Client: The site on this virion structural protein features a loop proline, set between a histidine and a threonine. I have a 94-residue minibinder to go with it.

Target sequence, possibly a single domain: MSDSFQKQLLSGSTSGIGIPINATTSGSANTIHTAHPTNLHECWIAFCNNSANDVLVTLAIGGTGSTNLIPLTIPAGRGLVPVINGLVYTGSVAIKAWAATTGAIVAYGFVNEIVTI

Starting binder: SLSRKERARPQTLEVLRRNAQFYVERGLMTDDEVERMLAEMERKGLSAGEMTRVMLETFRRIRDEHGIDDPEVENEIADLETSARYLERDEAAQ

The two are predicted to dock like this:
Amino acid sequence: MSDSFQKQLLSGSTSGIGIPINATTSGSANTIHTAHPTNLHECWIAFCNNSANDVLVTLAIGGTGSTNLIPLTIPAGRGLVPVINGLVYTGSVAIKAWAATTGAIVAYGFVNEIVTI
Amino acid sequence: SLSRKERARPQTLEVLRRNAQFYVERGLMTDDEVERMLAEMERKGLSAGEMTRVMLETFRRIRDEHGIDDPEVENEIADLETSARYLERDEAAQ
């Protein structure tokens, strides 16, 4: 049996287009990706800020409790800003986000699905 | 001997129990109801994908019966549907 490595789209994306992060509250947070329940998902995610101002974005990984949150400021005019850089998730962990300013932030990326032996 | 399928079932039960805690914390299910459902699905020998789909339908029914119009609930249902699709894809490929 050989290892299987398969690139795939973020689960929140259609055809690889950007995922708008229009939610401004944790309860409405936009899903960027939901990891496979048992296979490993190596996630590569970046944000683009399409507005003129820096925007605070909060990532929520595996829940919205305070220990699940990663707040980050995404600068304007910087193109794709990497925010998750090859981190590995499984167990149906959801990666979600909300932004202080609606209409500003778009998520891009991909996942490498790794079947463990 | 099945390897990936057999490994996926117990891991999936753990994932489904965790997902159900979202509803237990909100008073929409009890811990006893969750454990009875998981035990019944295990007793029936449902596959990981089948168990996930049953739980998804249960959560949708709870949303509908309680008239819930809450984006957090919709997000949780959508996340579980994604998991079901992964498992169903994997099972169809075997």

How does it sit?

Consultant: All the structures and binding effects here are computed, not measured. The binder's helix 4 runs from the target's G27 loop past T34, H36 and that proline, P37, while helix 1 lies by the target's T38 and G91. Every swap is in the binder. Each variant is built on and compared with the reference, the best design so far.

Client: What happens with S83F and D90S?

Consultant: The pair is predicted to be highly damaging. In helix 4, S83 rests on the target's P37 and hydrogen-bonds to its S92, while D90 bonds to its H36. The variant cannot be placed reliably. Phenylalanine may crowd the serine's spot, but neither swap is isolated.

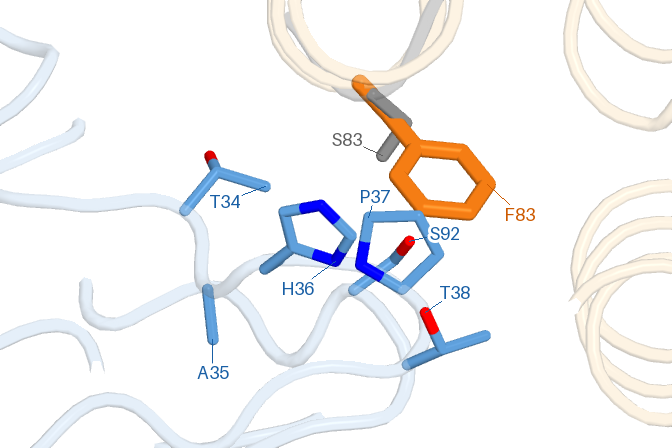
S83F overlaid on the reference pose near the target's H36, P37 and S92, with the old side chain gray, the new orange and target residues blue. The close-ups each come from a single predicted structure, whose polar contacts are dashed; the text goes by what most predictions agree on, which may be fewer bonds.

Client: And N75Q with D90Q?

Consultant: It ranks far lower, with no dependable binding arrangement. N75, in helix 4, hydrogen-bonds to the backbone of the target's A29. Both glutamines are longer than the residues they replace, which could misalign that bond or the one to the target's H36.

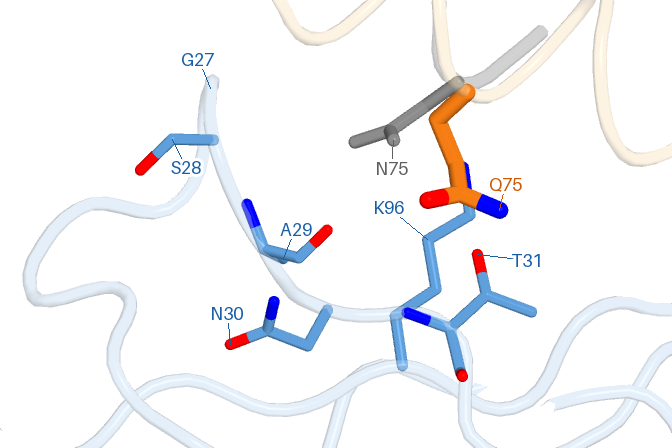
N75Q overlaid on the reference pose near the target's S28, A29 and T31.

Client: How about A8D and D79K?

Consultant: Predicted affinity is much lower, and the binder's position becomes uncertain. A8, in helix 1, only grazes the target's T38. D79, in helix 4, bonds to the target's T31 and T34 and forms a salt bridge with its K96. Setting lysine against lysine is the likelier problem, though A8D may contribute.

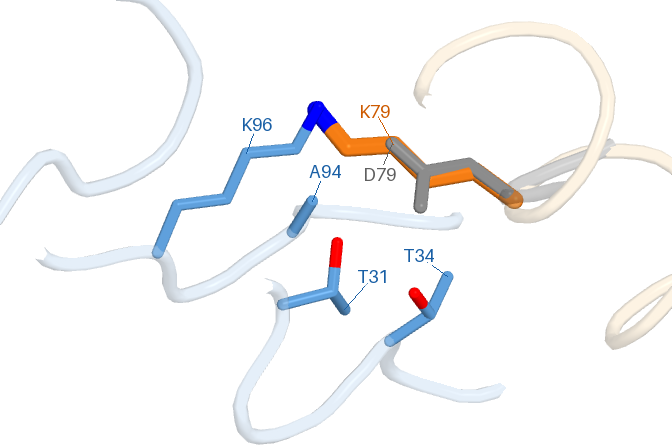
D79K overlaid on the reference pose near the target's T31, T34 and K96.

Client: What about V15L with S83D?

Consultant: The modelled interface deteriorates. In helix 1, V15 lies against the target's G91, whereas leucine meets S92. D83 keeps the bond to the target's S92 but leaves P37. The binder's R18 and E72 also lose their bonds to the target backbone, and its E76 loses a salt bridge with K96, suggesting that the whole binder shifts.

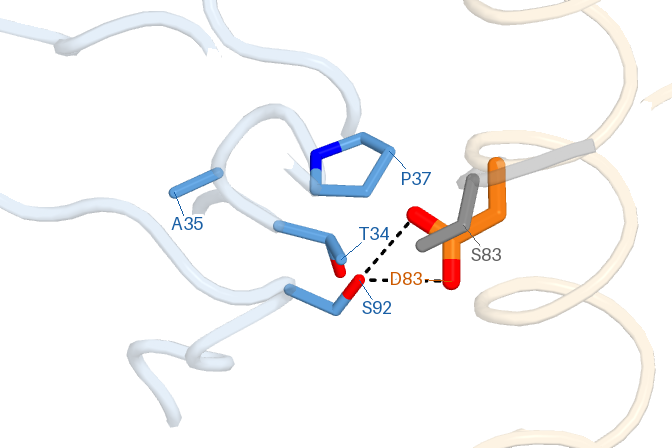
S83D with the target's T34, P37 and S92.

Client: Suppose P71I accompanies D90Q.

Consultant: That is predicted to be strongly deleterious, leaving no trustworthy pose. P71 touches the target's S28 from the start of helix 4, where proline often fits well. D90Q again alters the partner of the target's H36, so either swap could be responsible.

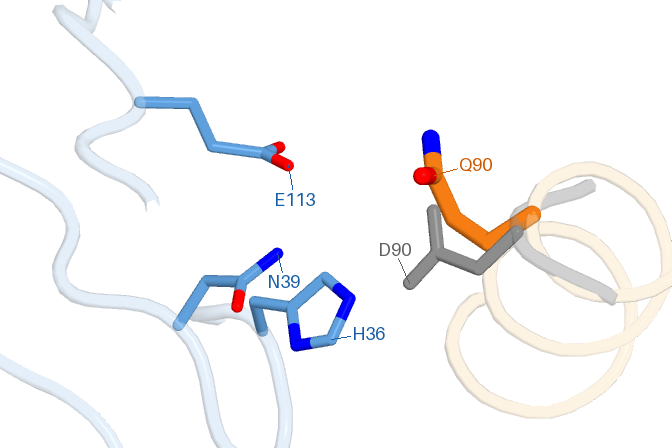
D90Q overlaid on the reference pose near the target's H36, N39 and E113.

Client: T82S and Y86Q?

Consultant: The variant ranks much lower and finds no convincing placement. Both sit in helix 4. T82 leans on the target's T34; Y86 bonds to that residue's backbone and spreads across the target's A35, H36, P37 and H41. Losing a methyl group and an aromatic ring probably removes too much contact surface.

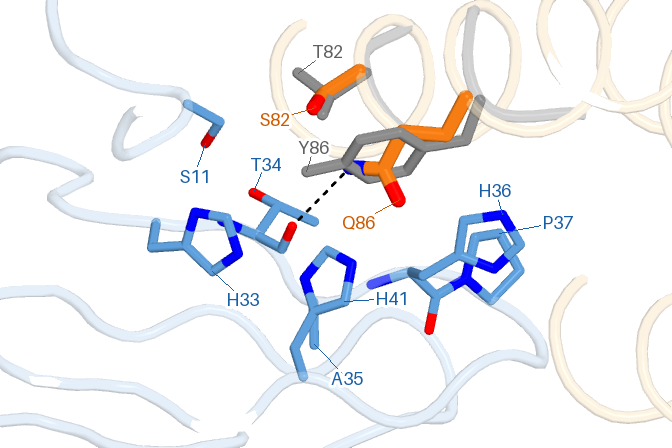
Y86Q and T82S with the target's T34, H36, P37 and H41.

Client: What do A8H and P10L do?

Consultant: The modelled interface improves, and this becomes the reference. Where alanine grazes the target's T38, histidine presses against it and adds a hydrogen bond. Position 10 makes no lasting target contact either way, but replacing a proline may steady helix 1. The credit cannot be divided.

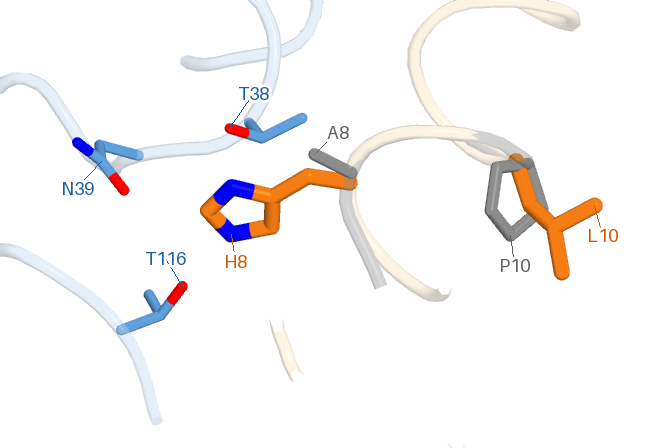
A8H and P10L with the target's T38, N39 and T116.

Client: And T12N alone?

Consultant: It is predicted to be beneficial and is carried forward. This helix 1 threonine brushes the target's T38, and asparagine brushes P37 as well. Such faint contacts don't really explain the gain.

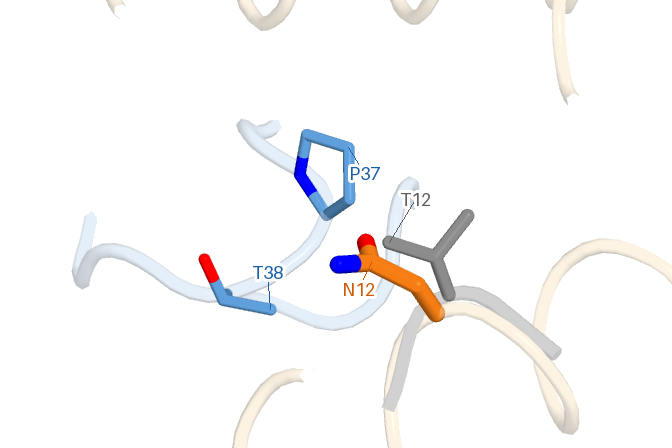
T12N with the target's P37 and T38.

Client: How does R7M with Y86N fare?

Consultant: Predicted affinity is far lower. Position 7, in helix 1, has no stable target contact before or after. N86 retains only the target's H36, giving up the T34 backbone bond and the rest of the ring's footprint, which probably accounts for the drop.

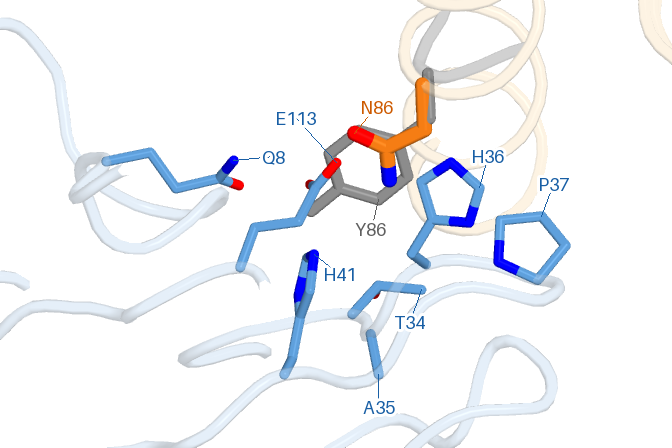
Y86N with the target's T34, H36, P37 and H41.

Client: What if N12T goes with Y86E?

Consultant: The modelled interface deteriorates sharply. N12T undoes a favorable swap and returns to skimming just the target's T38. E86 reaches only the target's H36; a flexible, charged side chain seems a poor substitute for a broad ring.

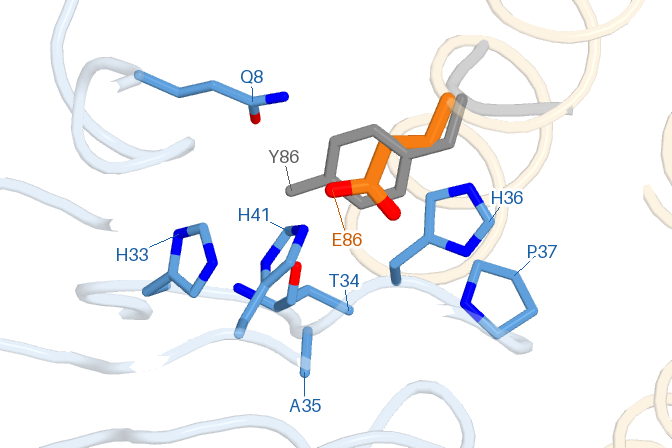
Y86E with the target's T34, H36, P37 and H41.

Client: Y86S together with L87F?

Consultant: They are predicted to be very damaging, and no reliable pose emerges. L87, in helix 4, covers the target's P37. Serine is too small to span the tyrosine's patch, and a ring one position along apparently cannot compensate.

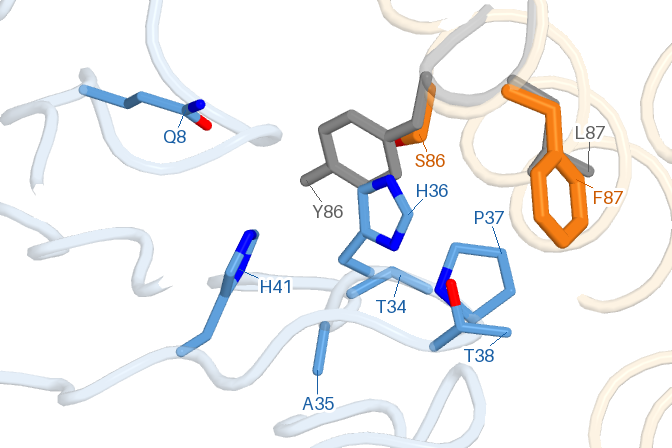
Y86S and L87F with the target's H36, P37, T38 and H41.

Client: What about S83D with R89W?

Consultant: This ranks far below the reference, and its placement is unresolved. Tryptophan cannot form the salt bridge that R89, in helix 4, makes with the target's E113. Aspartate also brings a charge beside the target's nonpolar P37. Both may matter.

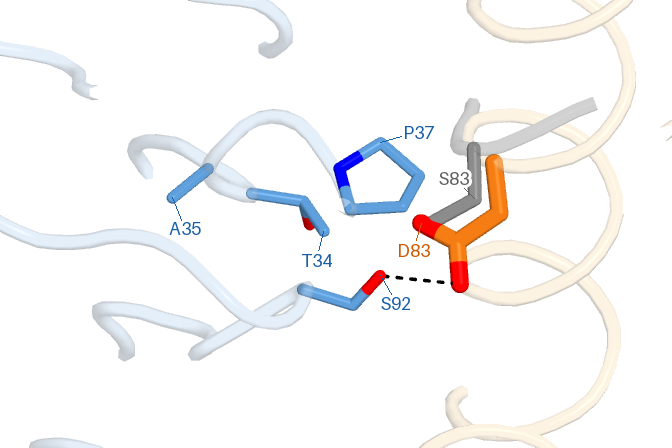
S83D with the target's A35, P37 and S92.

Client: And Q11M with L87G?

Consultant: Predicted affinity is lower. In helix 1, methionine lies against the target's T38 as glutamine does, but G87 loses hold of the target's P37. Glycine offers no side chain and tends to loosen helices, making it the likelier cause. A new bond from the binder's R89 to the target's Q8 doesn't offset the loss.

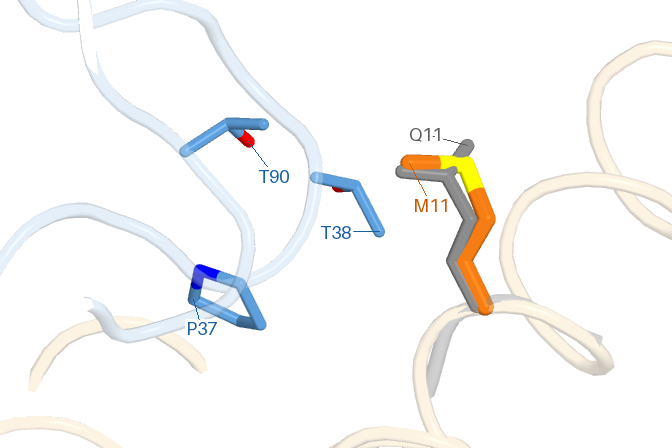
Q11M with the target's P37, T38 and T90.

Client: How do H8F and Y86D compare?

Consultant: The combination is predicted to be deleterious. F8 maintains histidine's contact with the target's T38, and the binder's R18 gains a bond to the target's S92 backbone. But D86 touches only the target's H36, again pointing to the missing tyrosine.

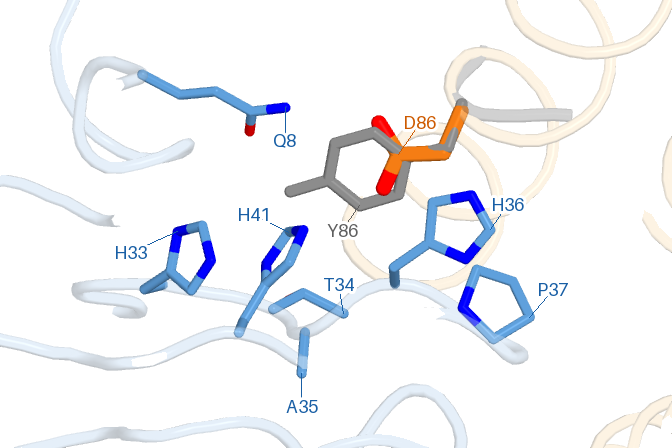
Y86D with the target's T34, H36, P37 and H41.

Client: What about H8A and N19F?

Consultant: Together they are predicted to be advantageous, giving a new reference. Alanine still sits against the target's T38, so histidine seems dispensable there. In helix 1, N19 has no consistent target contact, whereas F19 settles on the target's S92, a plausible source of the gain, though not an isolated one. The binder's P71 and D79 add contact with the target's G27 and T34, respectively, while the E76 salt bridge and D79's bond to the target's T31 disappear.

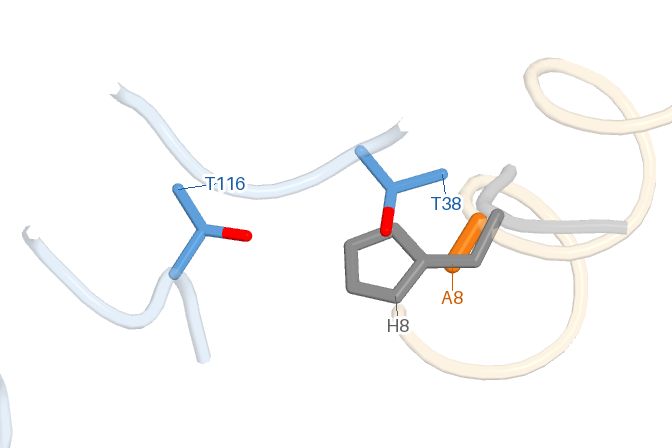
H8A with the target's T38 and T116.

Client: And V15I by itself?

Consultant: It ranks far lower. Isoleucine meets the target's P37 and G91, just as valine now does. Yet the binder's A8 and Q11 both leave the target's T38, and Q11 loses its bond to the target's T90. The extra bulk may lever helix 1 away.

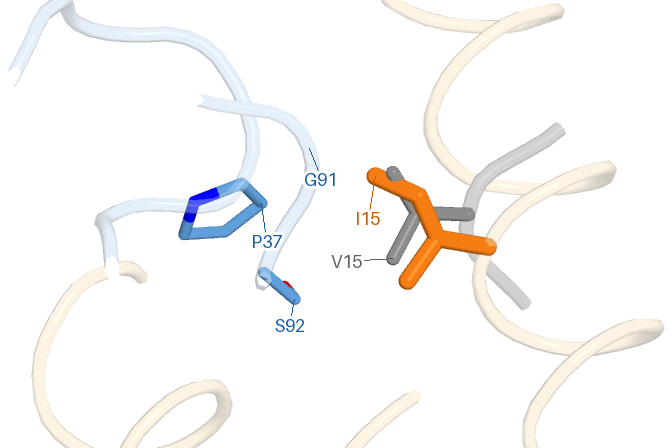
V15I with the target's P37, G91 and S92.

Client: P71Q with D90T?

Consultant: The modelled interface deteriorates badly. Proline fits against the target's G27 and S28, which glutamine hardly reaches. T90 in the binder keeps the bond to the target's H36 and removes a negative charge near its E113, and the binder's R89 gains a bond to the target's Q8. That points toward the lost proline, although aspartate may matter in ways these contacts miss.

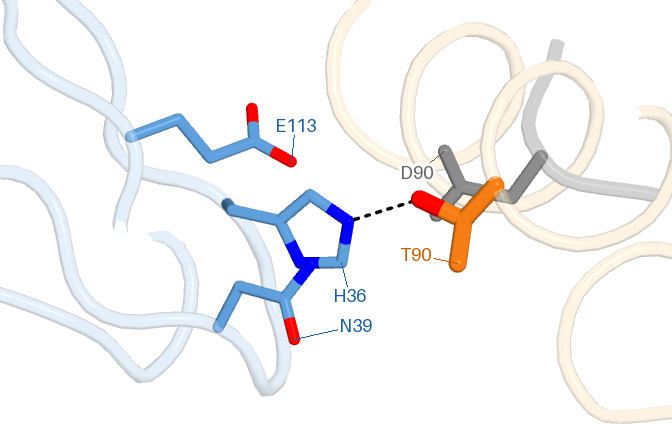
D90T with the target's H36, N39 and E113.

Client: What about Q11V and E72Y?

Consultant: Predicted affinity is much lower, with no credible arrangement on the target. Q11 now bonds to the target's P37 backbone and T90, which valine's side chain cannot do. E72, in helix 4, lies against the target's G27 and bonds to it backbone to backbone. Tyrosine could keep that bond, but its bulk might interfere.

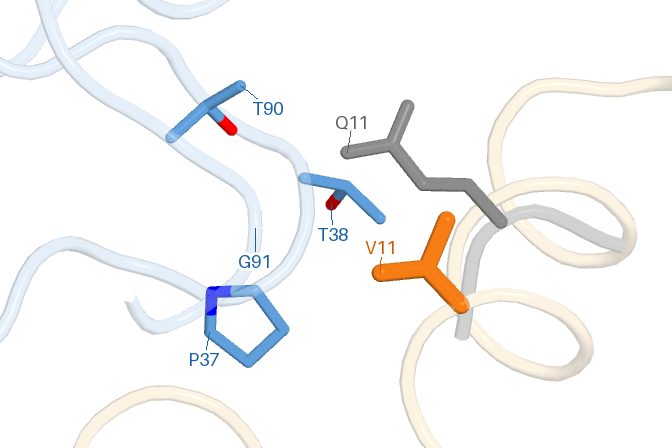
Q11V with the target's P37, T38 and T90.

Client: Which design comes out best overall?

Consultant: The one carrying P10L, T12N and N19F, with alanine restored at position 8. It ranks far above the start, and its interface is predicted with confidence.

Final binder: SLSRKERARLQNLEVLRRFAQFYVERGLMTDDEVERMLAEMERKGLSAGEMTRVMLETFRRIRDEHGIDDPEVENEIADLETSARYLERDEAAQ

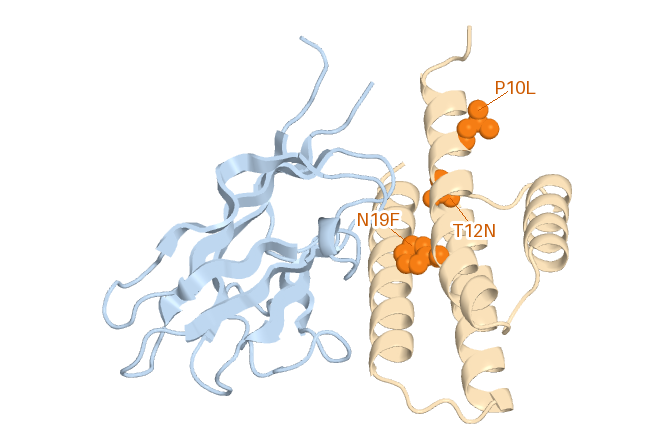
The final complex, with the target pale blue, the binder pale orange and side chains that differ from the start as orange spheres.

Client: So what does this target want from a binder?

Consultant: The predictions favor covering the target's T34 to P37 stretch with helix 4. The binder's Y86 supplies a broad ring and a hydrogen bond, supported by T82, a small polar S83 and a hydrophobic L87. They also favor an acidic D79 facing the target's K96, a basic R89 facing its E113, and D90 bonding to its H36. At the other end, the binder's P71, E72 and N75 hold the target's G27 to A29 loop through close fit and bonds to its backbone. These helix 4 preferences all come from paired swaps, so individual roles are inferred.

In helix 1, the predictions favor a hydrogen-bonding Q11, a compact V15, R18 reaching the target's G91 and S92 backbone, and an aromatic F19 over S92, along with L10 and N12, whose roles are less clear. They argue against enlarging the binder's V15, trading Y86 for a smaller polar or acidic residue, putting bulk or charge at position 83, stripping L87 of its side chain, or facing the target's K96 with another positive charge.